Mutating a nanobody against Streptomyces CbiX

The surface covered by this binder was a stretch of largely hydrophobic strands, bordered by loops carrying arginine and lysine. It belongs to the cobalamin biosynthesis protein CbiX from an unclassified Streptomyces, though the sequence may represent only one domain. Nothing here was measured: every structure and outcome is a computed prediction.

Target sequence: MRLTLVAFASPDRAARPWLEPDYVADLLYGAARPEELVEHVSASCGPGHVIVGFHTRHAPTDTGVTAILTGLVERALSTRPELAAWSVPAKAL

Starting nanobody (VHH, 119 residues): QVQLQESGGGLVQAGGSLRLSCAASGSIPKIIVMGWYRQAPGKLRELVAAIIPDQPNKYADSVKGRFTISRDNAKNTVYLQMNSLKAEDTAVYYCNAIVRDDDYVWAYWGQGTQVTVSS

A model of the two together, with the target as the first chain:
Amino acid sequence: MRLTLVAFASPDRAARPWLEPDYVADLLYGAARPEELVEHVSASCGPGHVIVGFHTRHAPTDTGVTAILTGLVERALSTRPELAAWSVPAKAL
Amino acid sequence: QVQLQESGGGLVQAGGSLRLSCAASGSIPKIIVMGWYRQAPGKLRELVAAIIPDQPNKYADSVKGRFTISRDNAKNTVYLQMNSLKAEDTAVYYCNAIVRDDDYVWAYWGQGTQVTVSS
């Protein structure tokens, strides 16, 4: 399996909101599509940010996996009004 | 800003060991992830290992049990201990830091160090 990291963050520097790891994992599993080949999702949550570890069935030579998983994260965020301000930073990873 | 300097690469026979080091300088308190990537000729850069806050260290399946990532906070240095090296481990190894800076998460990279495993 291939390991890919995707980060997302809140712009709220004052509150620096913390998400629960299980909440994030459940949200991402619920948004995942079969063709995205997700086997396992782990979340490291901190003040105003989350680092997601994806284990996928992609080959080492497969292209665009980070972009696919970024799309998954963005799709998941869009389903939750409380996460509307959170985004995948363009310069992460 | 963060600057990363790798060292410890070289030529080694299969079954051998190497230890890579990556010294970080600059905005160290803002670093949230340290990791190692590698790129072999004709292949994409792949994540090898990462130290993530409040999580067990993460490893690619191809290196689990053979490679160990560690960090010395006093020296602001991350290490990759590589044991039982195989020809398929031949690659340029890059140190990576993920940094939180206000509204953004940034990735910083070292220049890379060559690891060559002869059979």

Numbering runs sequentially along each chain and follows no antibody scheme. Each candidate was built on, and compared with, the best design up to that point, called the parent sequence.

1. In simulations of the complex, the Pro53Met variant was predicted to bind less favorably than the parent sequence. Pro53, in CDR2, had made a backbone hydrogen bond to target Ser44, whereas the variant could not be placed with confidence. Proline restricts its backbone, so a flexible methionine may have left the loop less well organized.

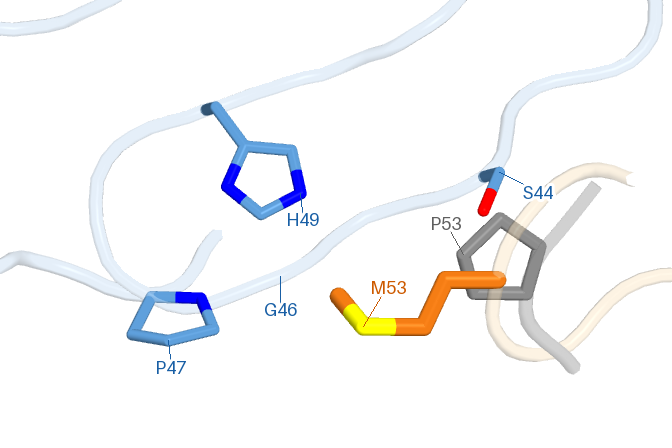
Pro53Met near target Ser44, Gly46, Pro47 and His49, with the old side chain gray, the new one orange and target residues blue. In every panel, a dashed line is a polar contact in that particular model; the text counts only contacts that most of the models share.

2. Think of Gln55Asn as a large downgrade to predicted binding. This CDR2 glutamine had hydrogen-bonded to the backbone of target Ala43 and rested against Ser44. Asparagine offers the same amide one carbon shorter, perhaps too short to reach, although no reliable pose emerged to check that.

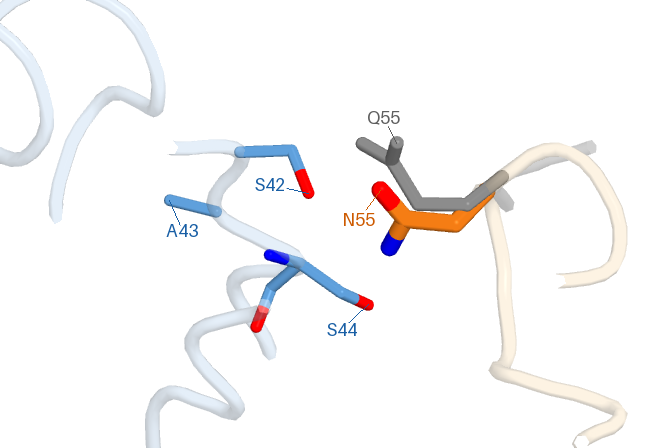
Gln55Asn, overlaid on the earlier design's pose, with target Ser42, Ala43 and Ser44.

3. It seemed that Arg100Phe, in CDR3, was favorable to modelled binding. Arginine had hydrogen-bonded to the target backbone at Ser10 and Gly48, but sat close to the like charge of target Arg16. Phenylalanine lay against target Ala9, Gly48 and His49. Removing the repulsion and adding nonpolar contact probably outweighed the lost hydrogen bonds and the loss of binder Asp102's salt bridge to target Arg13. The mutation was carried forward.

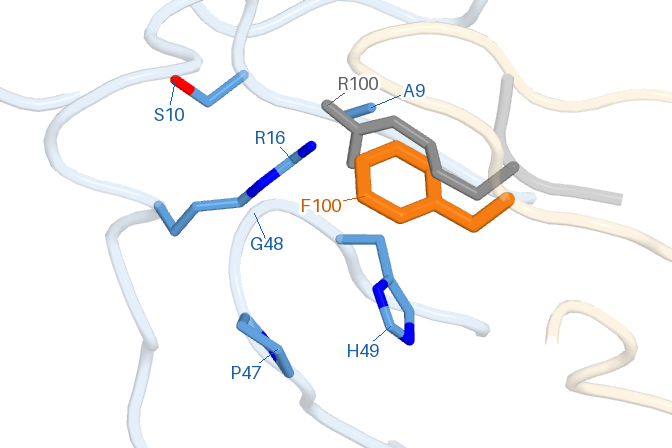
Arg100Phe among target Ala9, Ser10, Arg16, Gly48 and His49.

4. The variant combining Ile32Phe, Ile52Val and Tyr104Trp was computed to bind far less favorably than the parent sequence. Ile32 in CDR1 and Ile52 in CDR2 had both touched target Ile51, with Ile32 also reaching His49. Tyr104 in CDR3 had lain against target Pro89 and Ala90, hydrogen-bonding to the latter's backbone. With no dependable pose, the loss could not be assigned to any one mutation.

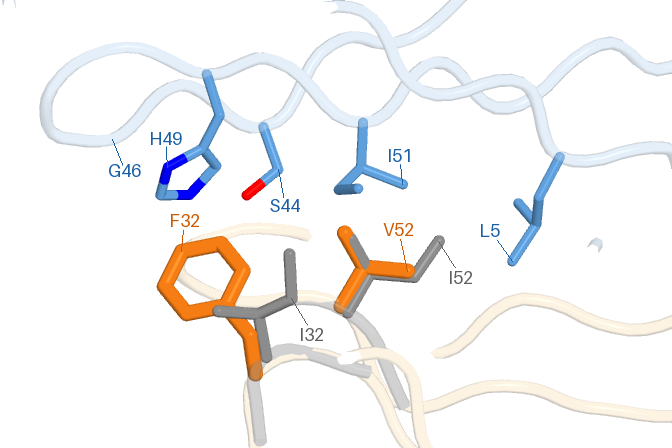
Ile32Phe and Ile52Val near target Leu5, His49 and Ile51.

5. Think of the CDR3 trio Phe100Ile, Asp102Trp and Asp103Ala as roughly neutral for predicted binding. Ile100 kept target His49 and traded Ala9 and Gly48 for Ile51, while Trp102 still touched target Arg13. Ala103 gave up target Pro11 and the salt bridge to Arg13. A new backbone hydrogen bond between binder Val105 and target Ala92 may have offset the losses. The parent sequence stayed.

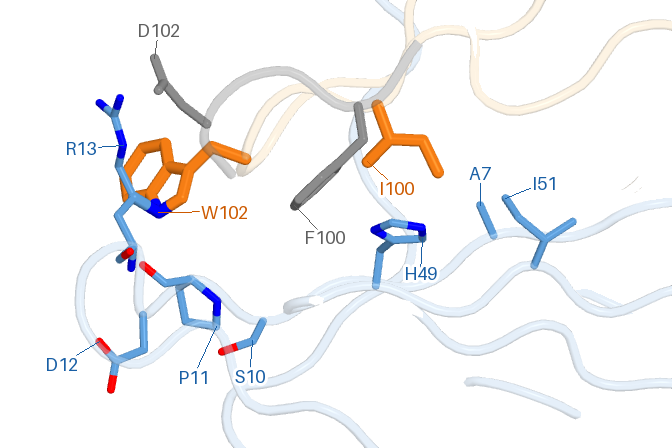
Phe100Ile and Asp102Trp with target Arg13, His49 and Ile51.

6. Together, Ile52Val, Tyr59Trp and Phe100Ile appeared strongly unfavorable to modelled binding. In CDR2, Val52 touched target Leu5 as well as Ile51, and Trp59 preserved the backbone hydrogen bond to target His55. Ile100 retained only target His49, and binder Asp103 lost its packing on target Pro11 and its salt bridge to Arg13. Candidate 5 had tolerated similar losses, which cast suspicion on the CDR2 pair without isolating either.

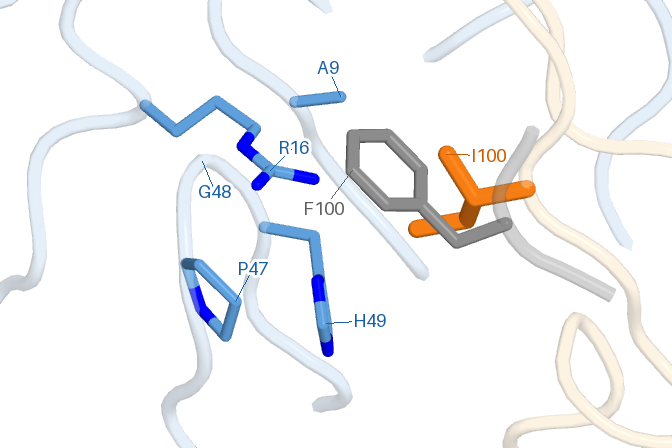
Phe100Ile with target Ala9, Gly48 and His49.

7. In simulations, the Val105Ile variant was predicted to bind more favorably than the parent sequence. Both side chains sat against target Ala7 and Pro89, so the contacts alone did not explain the gain. Isoleucine keeps valine's branching and adds a carbon, which plausibly filled this nonpolar CDR3 site more snugly. Ile105 was kept.

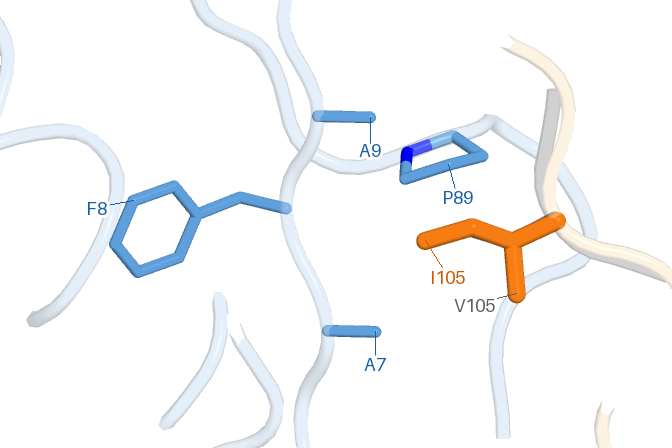
Val105Ile beside target Ala7, Phe8, Ala9 and Pro89.

8. Count Trp106Asp as an upgrade to predicted binding. The CDR3 tryptophan had no consistent contact with the target in the parent sequence, whereas aspartate met target Lys91 and formed a salt bridge. Exchanging an idle aromatic ring for a complementary charge was the likely benefit, and Asp106 joined the parent sequence.

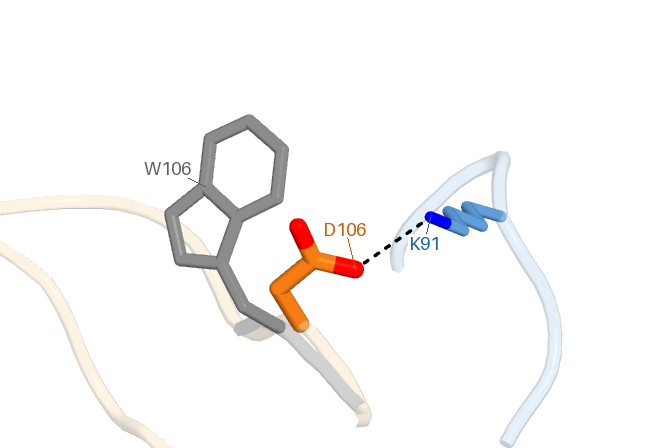
Trp106Asp next to target Lys91.

9. Ile105Pro looked unfavorable to computed binding. In the current model, isoleucine touched target Ala7, Phe8, Ala9 and Pro89, and proline lost Phe8 from that set. Binder Phe100, Asp103 and Asp106 also shed contacts, suggesting that the ring both reached less far and bent CDR3 away from its earlier fit.

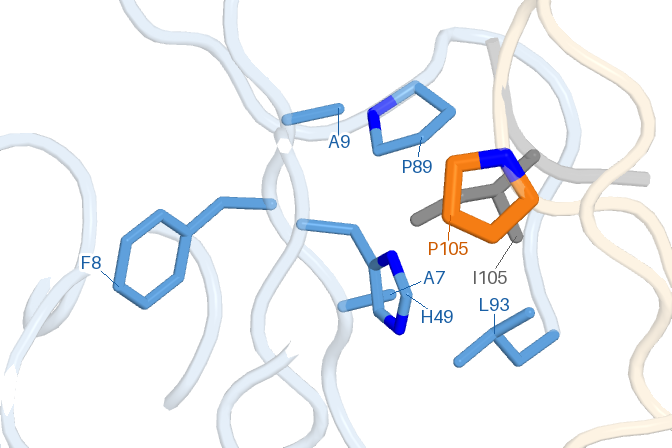
Ile105Pro with target Ala7, Phe8, Ala9 and Pro89.

10. With Ile32His, Pro53Asn and Ile98Phe, the modelled complex was far less favorable than that of the parent sequence. The more polar His32 kept target His49 but lost Ile51, and Asn53 retained the backbone hydrogen bond to target Ser44. In CDR3, Phe98 added target Ala7 to the existing Leu93 contact, while binder residues 100, 102 and 103 lost packing. This candidate could not separate the three effects.

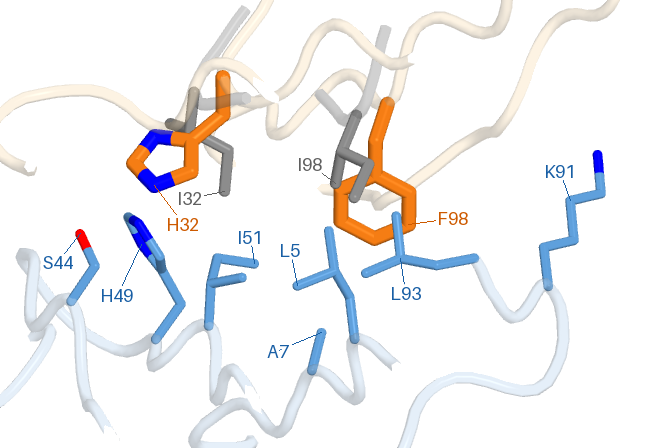
Ile98Phe and Ile32His near target Ala7, His49, Ile51 and Leu93.

11. Think of Asp103Gly as a neutral mutation for predicted binding. Aspartate had leaned on target Pro11 and Arg13 and formed a salt bridge with the arginine, while glycine only grazed target Ala9 and Ser10. That ion pair apparently contributed little overall, as often happens when water competes for the charges. Asp103 remained in place.

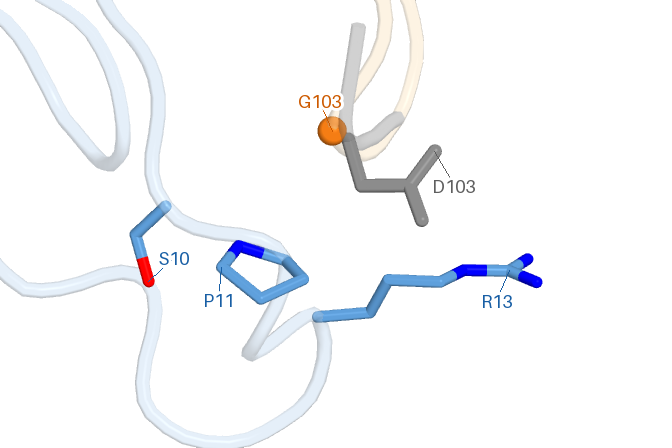
Asp103Gly beside target Ser10, Pro11 and Arg13.

12. The combination of Gln55Ala, Ile98Leu and Asp103Gly seemed unfavorable to modelled binding. Ala55 could not make glutamine's hydrogen bond to target Ala43, and the bond from binder Pro53 to target Ser44 disappeared too. Leu98 still touched target Leu93, while Gly103 merely brushed the target loop. Since Asp103Gly alone had been neutral, the other two were likelier causes, and a cost at position 55 would agree with candidate 2.

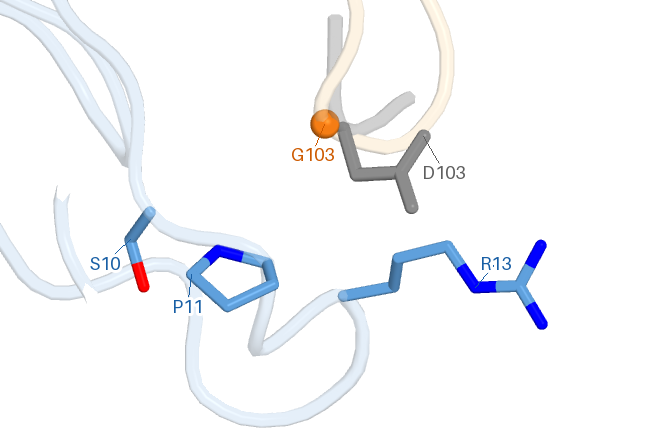
Asp103Gly with target Ser10, Pro11 and Arg13.

13. In simulations, the variant carrying Ala50Met, Pro53Leu and Ile105Leu was predicted to bind much less favorably than the parent sequence and settled into no trustworthy pose. Ala50 in CDR2 had only just reached target Leu5, so methionine might have been too large there. The variant also replaced the proline bonded to target Ser44 and reshaped the side chain covering target Ala7 to Ala9, leaving the cause open.

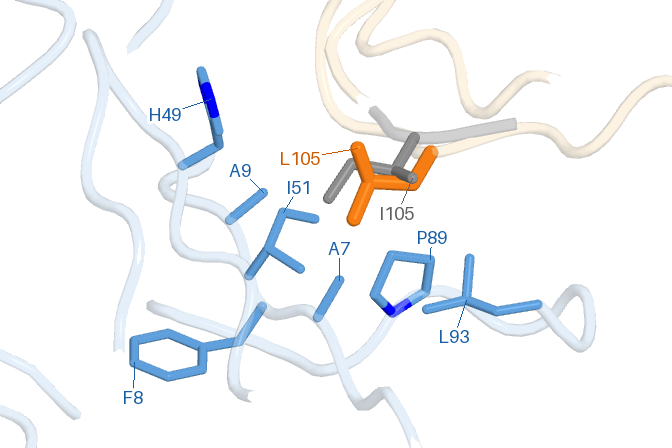
Ile105Leu near target Ala7, Phe8, Ala9 and Pro89.

14. Take Val33Arg, Pro53His and Lys58Val together as a large downgrade to predicted binding. Val33 in CDR1 had touched target Ile51, an awkward neighbor for a charge. Lys58 in CDR2 had lain along target Leu3 and hydrogen-bonded to Ser42, a bond valine's side chain cannot make. Pro53 was replaced as well, and the pose was too uncertain to show which change mattered.

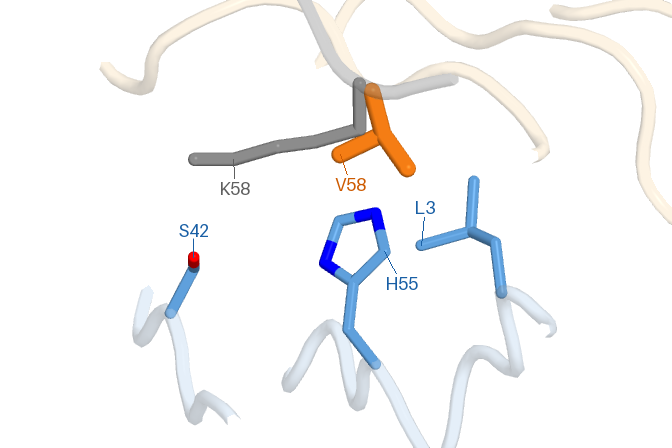
Lys58Val, overlaid on the earlier design's pose, with target Leu3, Ser42 and His55.

15. Pro53Arg on its own appeared strongly unfavorable to computed binding. The backbone hydrogen bond to target Ser44 survived, and the only contact lost was between binder Ile105 and target Phe8, hardly enough to explain the drop. Taken with candidate 1, this suggested that proline mattered for the shape it gave CDR2.

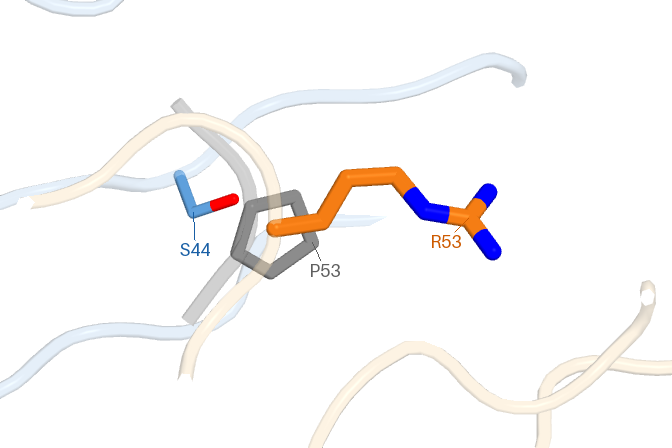
Pro53Arg beside target Ser44.

16. The Ile98Phe variant was computed to bind far less favorably than the parent sequence. Isoleucine had touched target Leu93, whereas the ring lay against target Leu5, Ala7 and Ile51, and binder Ile105 lost target Phe8. Extra contacts did not mean a better fit: the rigid ring may have crowded the strands, which could also account for part of the loss in candidate 10.

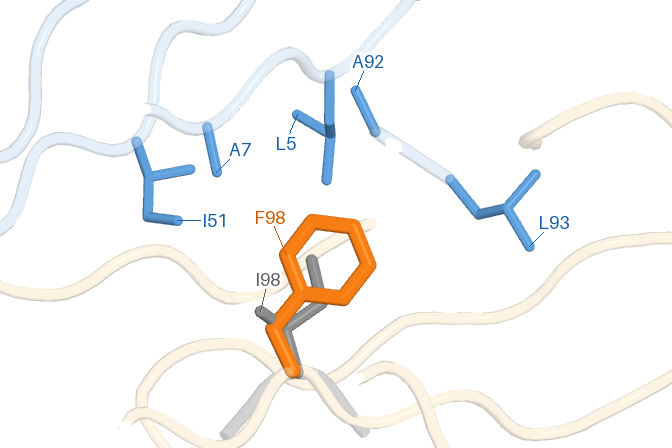
Ile98Phe among target Leu5, Ala7, Ile51 and Leu93.

17. Think of Val33Ala, Tyr104Leu and Ala107Glu jointly as an upgrade to predicted binding. Ala33 still touched target Ile51. In CDR3, neither tyrosine nor leucine at 104 held a steady contact in these models, and Glu107 just brushed target Lys91. Binder Ala50, Ile52 and Lys58 gained packing on target Leu5, Ser44 and His55 respectively, while binder Asp106 lost its salt bridge and Ile98 left target Leu93. A smaller residue 33 may have let CDR2 settle closer, but no mutation was isolated. All three were kept.

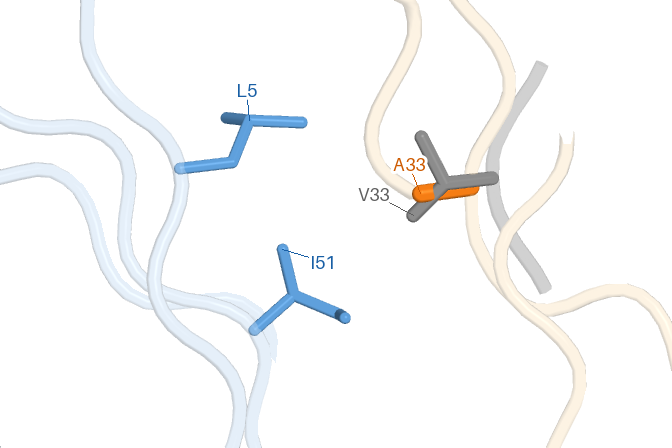
Val33Ala with target Leu5 and Ile51.

Candidate 17 was the best overall, with a confidently modelled interface and predicted binding far better than the start. It carried Val33Ala, Arg100Phe, Tyr104Leu, Val105Ile, Trp106Asp and Ala107Glu.

Final sequence: QVQLQESGGGLVQAGGSLRLSCAASGSIPKIIAMGWYRQAPGKLRELVAAIIPDQPNKYADSVKGRFTISRDNAKNTVYLQMNSLKAEDTAVYYCNAIVFDDDLIDEYWGQGTQVTVSS

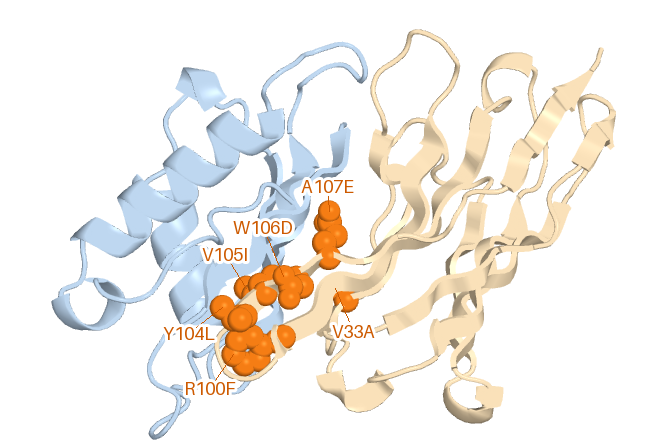
The whole final complex, with the target pale blue, the binder pale orange and side chains that differ from the start as orange spheres.

The predictions favored closely fitted nonpolar side chains over this target's strands. Binder Ile32, Ala33, Ile52 and Ile98 gathered around target Ile51, while binder Leu47 and Ala50 covered target Leu5. In CDR3, the models preferred phenylalanine to arginine at 100, against target Ala9, Gly48 and His49, and isoleucine to valine or proline at 105, against target Ala7 to Ala9 and Pro89.

In CDR2, they favored keeping proline at 53 and the full reach of glutamine at 55, bonded to target Ser44 and Ala43. Binder Lys58, Tyr59 and Asp61 added hydrogen bonds to target Ser42, His55 and Met1, though none was tested alone. Acidic binder residues suited the basic rim, but individual salt bridges seemed negotiable: Asp103 was dispensable, and Asp106 helped when introduced yet ended without its partner, while Asp102 finished paired with target Arg13 and Arg16.

The models argued against positive charge near target Arg16, an aromatic ring at binder position 98, proline at 105, shortening Gln55 and replacing Pro53.